# Fitting a nanobody to a strand and its neighboring loops

An exposed protein strand poses a mixed chemical problem. Its backbone offers hydrogen bonds that demand precise alignment, while the side chains along it and in nearby loops may be greasy, polar or charged. A binder has to accommodate them all in a single pose. The target here was a carboxypeptidase regulatory-like domain-containing protein from Xanthomonadales, and the binder was a nanobody of 126 residues. Every structure and outcome described below came from computation, and no affinity was measured.

Target sequence: MLHRRRLATLLLCSVLGAGSAHAQSSTLIGTTSDASTHEPLAGVRMTARGANGGTPTTVATDSSGNYRLTDLAPGTYTLQWDKPGYFTFVRADVQVRPNRTLRVNTELLPMAQSD

Starting nanobody: QVQLQESGGGLVQAGGSLRLSCAASGGTFSIRVMAWFRQAPGKAREFAAGISWSGGSTDYEDSVKGRFTISRDNAKNTMYLQMNSLKPEDTAVYYCAATKVVLDSPKDLEGYYAYWGKGTQVTVSS

Predicted starting complex, target first:
Amino acid sequence: MLHRRRLATLLLCSVLGAGSAHAQSSTLIGTTSDASTHEPLAGVRMTARGANGGTPTTVATDSSGNYRLTDLAPGTYTLQWDKPGYFTFVRADVQVRPNRTLRVNTELLPMAQSD
Amino acid sequence: QVQLQESGGGLVQAGGSLRLSCAASGGTFSIRVMAWFRQAPGKAREFAAGISWSGGSTDYEDSVKGRFTISRDNAKNTMYLQMNSLKPEDTAVYYCAATKVVLDSPKDLEGYYAYWGKGTQVTVSS
């Protein structure tokens, strides 16, 4: 019935038509706060770097310390938080599952109070 | 800037023990994580043990767990690696490494260590 060469071609077209990365978008949310005061931190830059390469995605926390990063491809990520006056924080091996929202809340250590 | 100096390497018989030291200087108050990496002849450098500077939490590579103990002395700004039950496969150059970045886990994040010592040779004879 189906010829192997034409099945392979149809599978390639199915692979191309499986823009599943866009159809299987995931979301990462969370809050970022000061580790000593526990107050929310605005303007914290959160960067998500996929293990499979690609362009890192960056968002910032709002006035309530919330961030939201949408349209993530599933996979393993390294997450990095940066804010002037705070030590950079990195968390590796973050698993982002298809069509899921993952919450990662983080506290940053202020440089002046970490000594 | 942060400077690291290892000491305590040498030649030891299998089953023996060594203690490595890493003295840190130059802006050490900002160090968040310190670690030992090792590089055996003809092999890639690998994580051996790491310690969080603020919380004291530790992490170990599986092949050294239970035999190696990482520790620190804050008054001397010195990290130690007590190596017991040494095996010929522990033969390597041991590097002290440090970072000002808070790492959730010291393991598998070698690229985040900005400061490195020159290394100290450990040779375990059979």

Residues are numbered sequentially along each chain, without an antibody numbering scheme. In the starting model, the nanobody's CDR3 loop ran alongside target residues T88 to A92, while CDR1 reached target F87 and D115. Each variant carried one mutation in the nanobody and was compared with the working design, the best one found up to that point.

## The target strand and F87

The mutation L103F put an aromatic ring in place of a CDR3 leucine that rested against target V90. The variant was expected to be a weaker binder. It could not be placed reliably on the target, so no new contacts could be assigned. The broad, rigid ring may have fitted this spot less well than leucine.

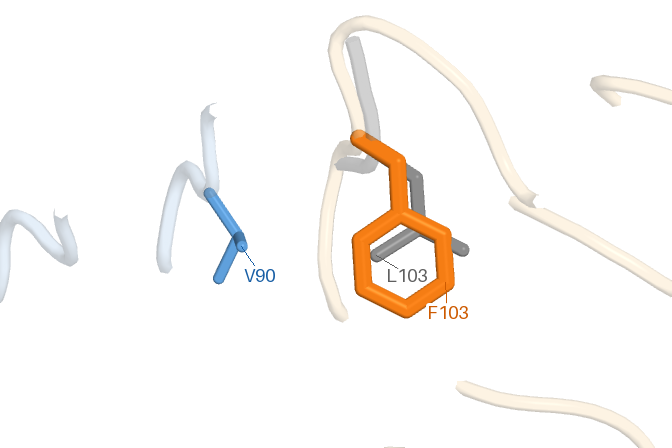
L103F beside target V90, with the old side chain in gray, the new one in orange and target residues in blue. Each close-up shows one of several predicted models, with close polar atoms joined by dashes; only those that persist from model to model count as bonds in the text.

The neighboring V102 formed backbone hydrogen bonds with target T88 and V90 and leaned on F89. With V102W, the prediction was for a much weaker binder, and no dependable pose emerged. Valine favors the extended backbone that strand pairing requires, and the far larger tryptophan probably made that close approach difficult.

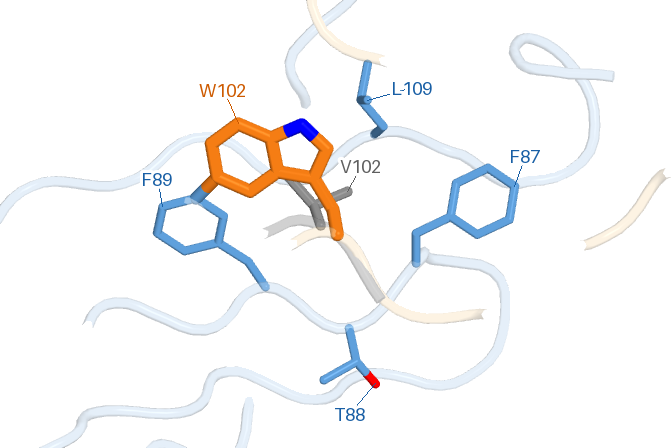
V102W with target F87, T88, F89 and L109.

In CDR1, R32S shortened an arginine that lay against target F87. This variant was expected to bind far more weakly, and its position on the target was uncertain. Arginine can cover an aromatic ring with its long chain and flat, charged tip, whereas serine presumably lacked the reach.

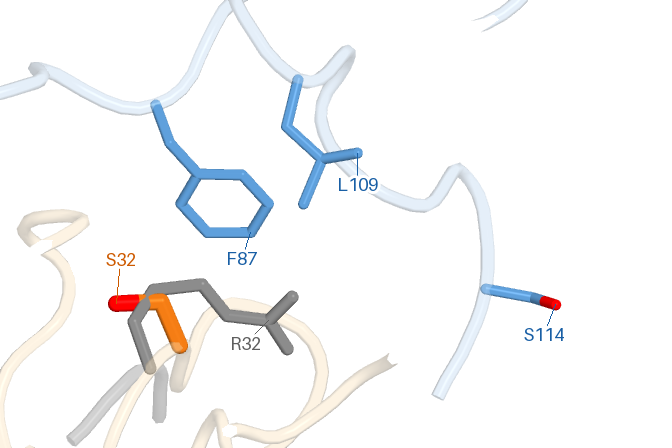
R32S with target F87, L109 and S114.

L103N exchanged the leucine touching target V90 for a polar residue of similar size. A much weaker binder was predicted, again without a trustworthy pose. An amide gains little from a valine surface, so this result and L103F together suggested that both shape and hydrophobicity mattered here.

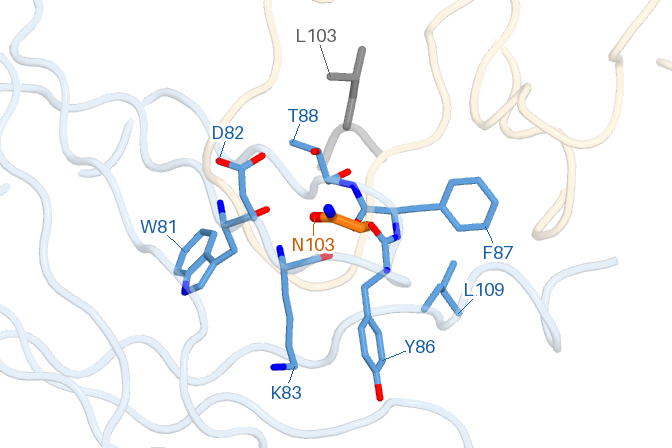
L103N overlaid on the working design's pose, with target residues including Y86, F87 and T88.

Farther along CDR3, Y112 also contacted target V90. Replacing it in Y112R gave what was expected to be a far weaker binder. The model settled on no convincing complex, perhaps because a flexible, charged chain covered the valine poorly compared with a ring.

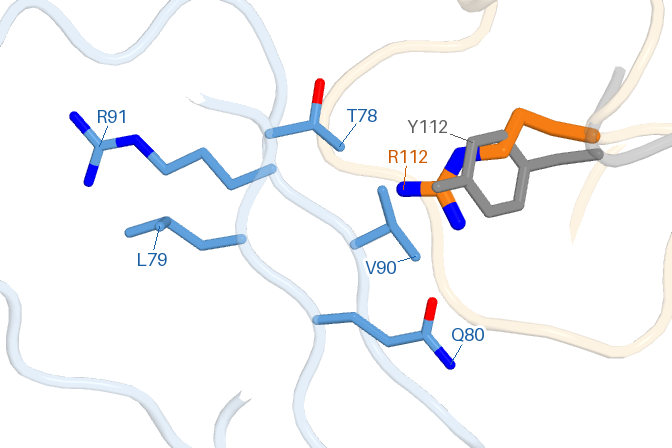
Y112R overlaid on the working design's pose, near target T78, Q80, V90 and R91.

## CDR1 beside F87 and D115

S30G removed the side chain of a serine that only grazed target F87. The variant was expected to be a stronger binder, and it became the working design. The backbone of G30 now made a hydrogen bond to target D115. Glycine takes up little room and allows unusual backbone angles, either of which could have helped the loop meet the aspartate.

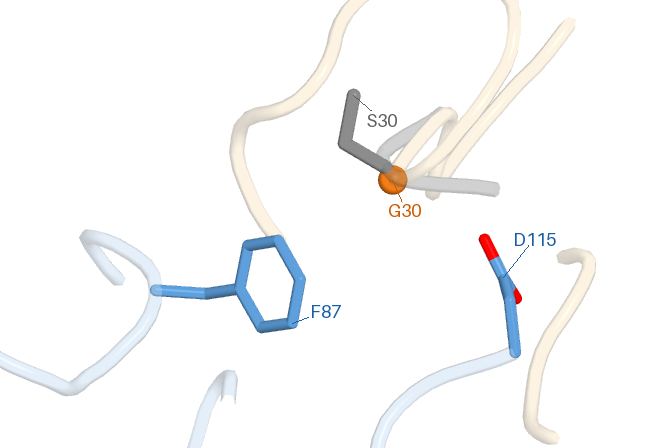
S30G with target F87 and D115.

## CDR3 from V90 to D93

L103F was then tested in the design carrying S30G, where the leucine made only slight contact with target V90. The outcome was a much weaker predicted binder. This time the phenylalanine was modelled against V90, and nanobody Y112 gained a hydrogen bond to target Q80. These contacts did not explain the loss, although the result agreed with the earlier preference for leucine.

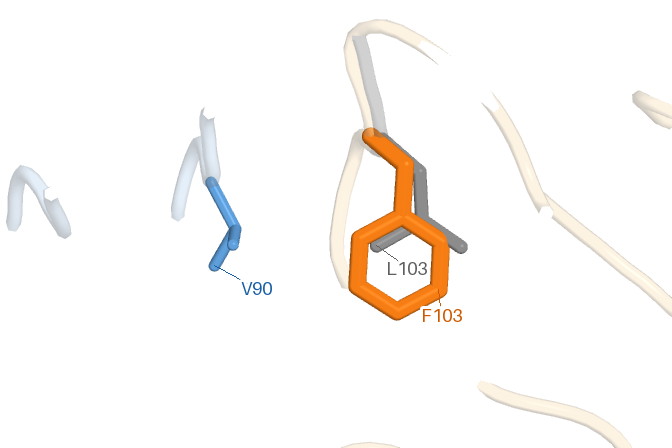
L103F in the S30G background, beside target V90.

Nanobody D108 sat close to target D93, bringing negative charges together. The mutation D108N kept the shape of the side chain while removing its charge. This variant was expected to be a far stronger binder and was carried forward, so the working design now held S30G and D108N.

N108 formed a hydrogen bond with D93, and nanobody Y112 gained one with target Q80. The likely cause of the improvement was that an amide, which can donate a hydrogen bond to a carboxylate, had replaced a group that repelled it. The Q80 bond was a less persuasive explanation on its own, since it had also appeared in the unfavorable L103F variant.

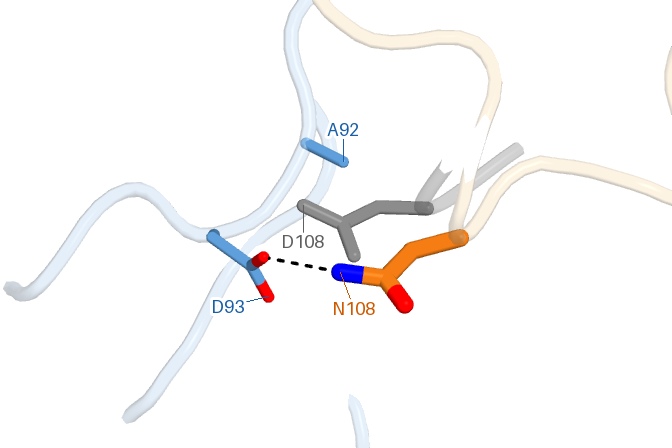
D108N with target A92 and D93.

## The T78, Q80 and V90 patch and the D115 contact

In the new working design, Y112 lay across target T78 and V90 while hydrogen bonding to Q80. Y112L substituted a smaller, purely hydrophobic side chain, and a weaker binder was expected. Leucine retained only the V90 contact, and the pose shifted. Nanobody L109 came away from V90, and R32 lost a salt bridge that it made with target D115 in the working design. The tyrosine therefore seemed to help position the whole nanobody.

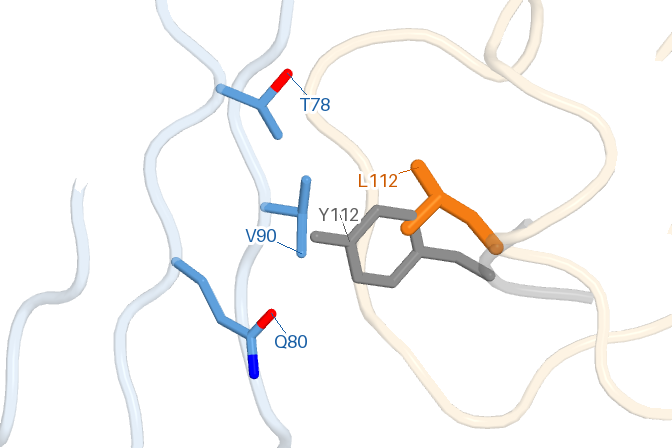
Y112L with target T78, Q80 and V90.

G30D introduced an acidic side chain where the glycine backbone bonded to target D115. The result was predicted to be a much weaker binder. D30 touched target F87, but both the backbone hydrogen bond and the salt bridge from nanobody R32 to D115 disappeared. Serine had already fared worse than glycine, so any side chain may have been a hindrance, with aspartate probably adding repulsion from D115.

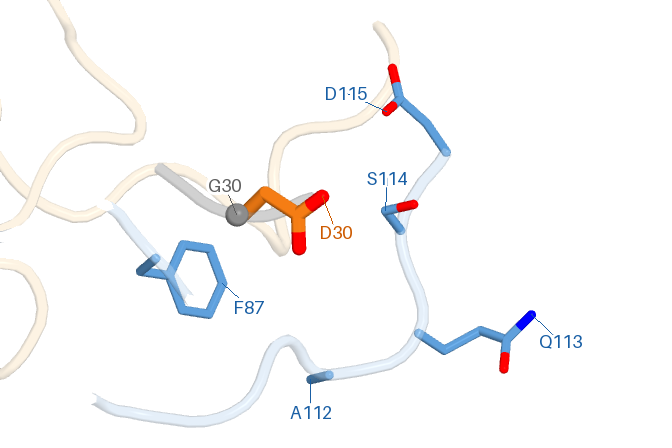
G30D with target F87 and the stretch from A112 to D115.

Y112R was tried again, now replacing a tyrosine that engaged target T78, Q80 and V90. As before, the variant was expected to be a far weaker binder, and it had no reliable pose. The mutations accepted elsewhere had apparently done nothing to make arginine suitable for this patch.

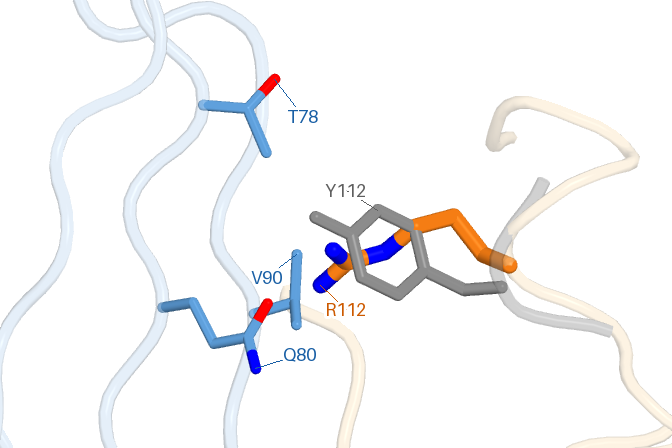
Y112R overlaid on the updated working design's pose, with target T78, Q80 and V90.

Y112E presented the opposite charge to the same residues. It too gave a much weaker predicted binder whose placement remained unresolved. Because both signs of charge fared badly, the likelier problem was the loss of the ring together with the cost of holding a charge against an uncharged surface.

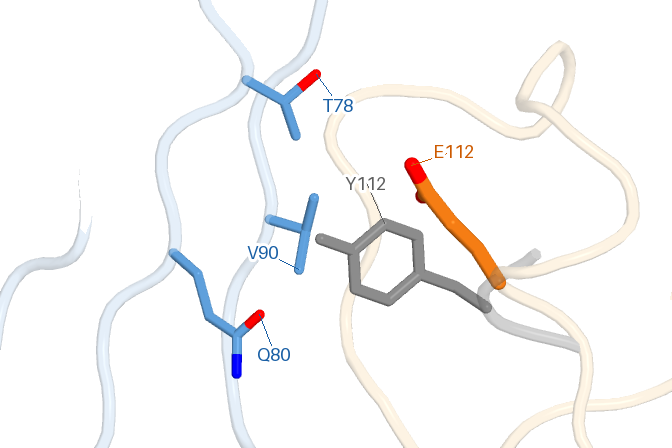
Y112E overlaid on the working design's pose, with target T78, Q80 and V90.

A short, neutral amide took the place of the tyrosine spanning this patch in Y112N. Binding was expected to be far weaker. N112 merely brushed target T78, V90 and A92, while nanobody L109 lost its contacts with V90 and A92. Avoiding charge was evidently not enough, and asparagine seemed too small to fill the space or support the neighboring contacts.

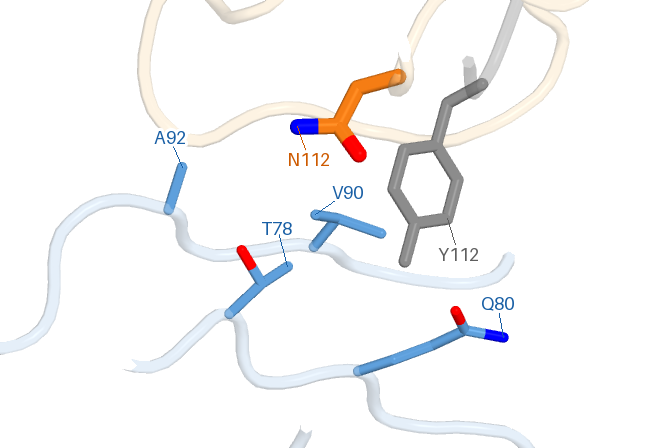
Y112N with target T78, Q80, V90 and A92.

In CDR2, W53 rested against target D115 and formed a hydrogen bond with it. The W53R variant was expected to be about as strong a binder as the working design, which therefore kept its tryptophan. R53 made a salt bridge with D115. The new attraction may simply have offset the lost tryptophan contacts, as charge pairs often gain little over the interactions each partner already has with water.

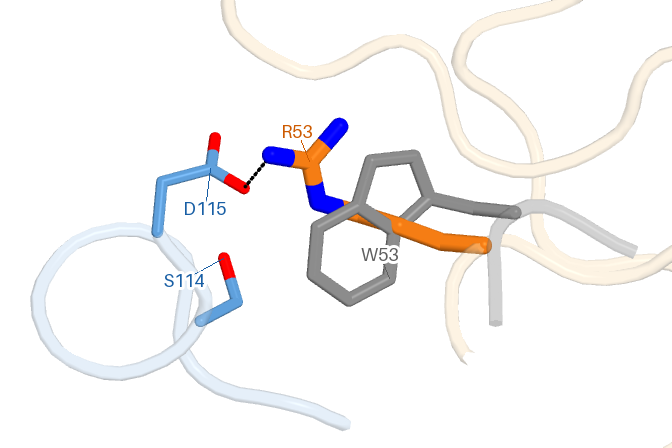
W53R with target S114 and D115.

## The strand and the residues beside it

Nanobody D104 contacted target F89 and R91, and its backbone was hydrogen bonded to that of V90. D104M, which made the side chain longer and nonpolar, was expected to yield a much weaker binder. No credible pose was found. Methionine could in principle make the same backbone bond, so the aspartate side chain probably mattered, either by shaping the loop or by complementing the positive R91.

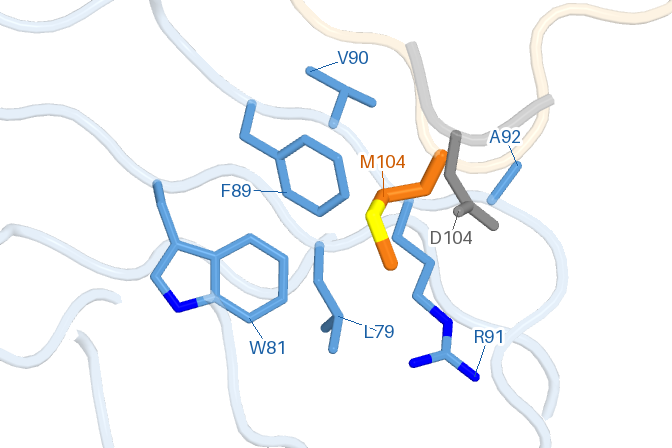
D104M overlaid on the working design's pose, with target residues including F89, V90, R91 and A92.

Y112Q offered a longer amide in place of the tyrosine that met target T78, Q80 and V90. This variant was expected to be a weaker binder, though the loss was smaller than with asparagine. Q112 kept contact with V90 alone. Like leucine, glutamine apparently provided enough uncharged bulk to cover the valine, but neither reproduced the full reach of tyrosine.

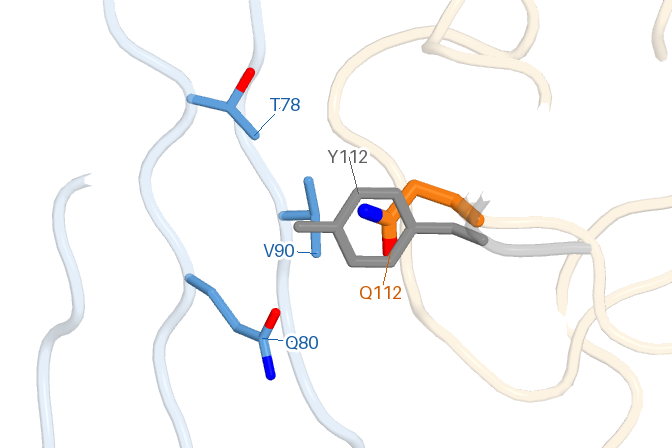
Y112Q with target T78, Q80 and V90.

## What this surface asks of a binder

The best design overall combined S30G and D108N. It was expected to be a far stronger binder than the starting nanobody, and its interface was modelled with confidence.

Final nanobody: QVQLQESGGGLVQAGGSLRLSCAASGGTFGIRVMAWFRQAPGKAREFAAGISWSGGSTDYEDSVKGRFTISRDNAKNTMYLQMNSLKPEDTAVYYCAATKVVLDSPKNLEGYYAYWGKGTQVTVSS

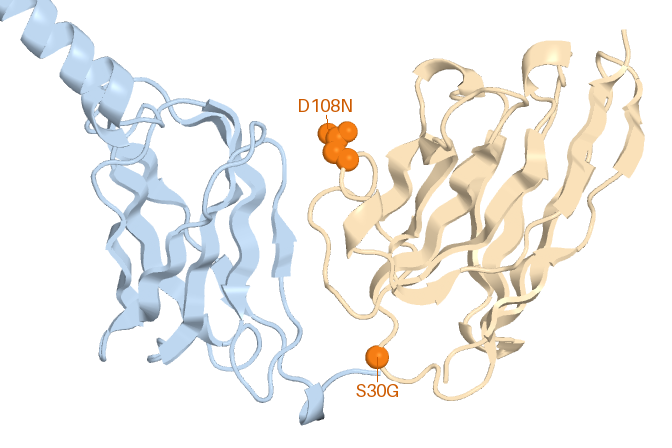
The whole final complex, with the target in pale blue, the nanobody in pale orange and the mutated positions 30 and 108 as orange spheres.

The predictions favored a CDR3 whose backbone paired with target T88 and V90 through nanobody V102 and D104. They preferred compact valine to tryptophan at 102, leucine to phenylalanine or asparagine at 103, and aspartate to methionine at 104. Target V90 was the hub of the hydrophobic contacts, touched by nanobody V101, L103, L109 and Y112, although V101 and L109 were never varied. At 112, tyrosine outperformed every replacement tried, probably because it could both cover target T78 and V90 and bond to Q80.

Around that core, the predictions favored a neutral hydrogen bond donor at nanobody position 108, facing target D93, and glycine at 30, facing D115. Arginine at 32 served both target F87 and D115, while tryptophan and arginine did about equally well at 53. The features to avoid were negative charge beside either target aspartate, extra bulk along the paired strand, a short side chain at 32, and a small or charged one at 112.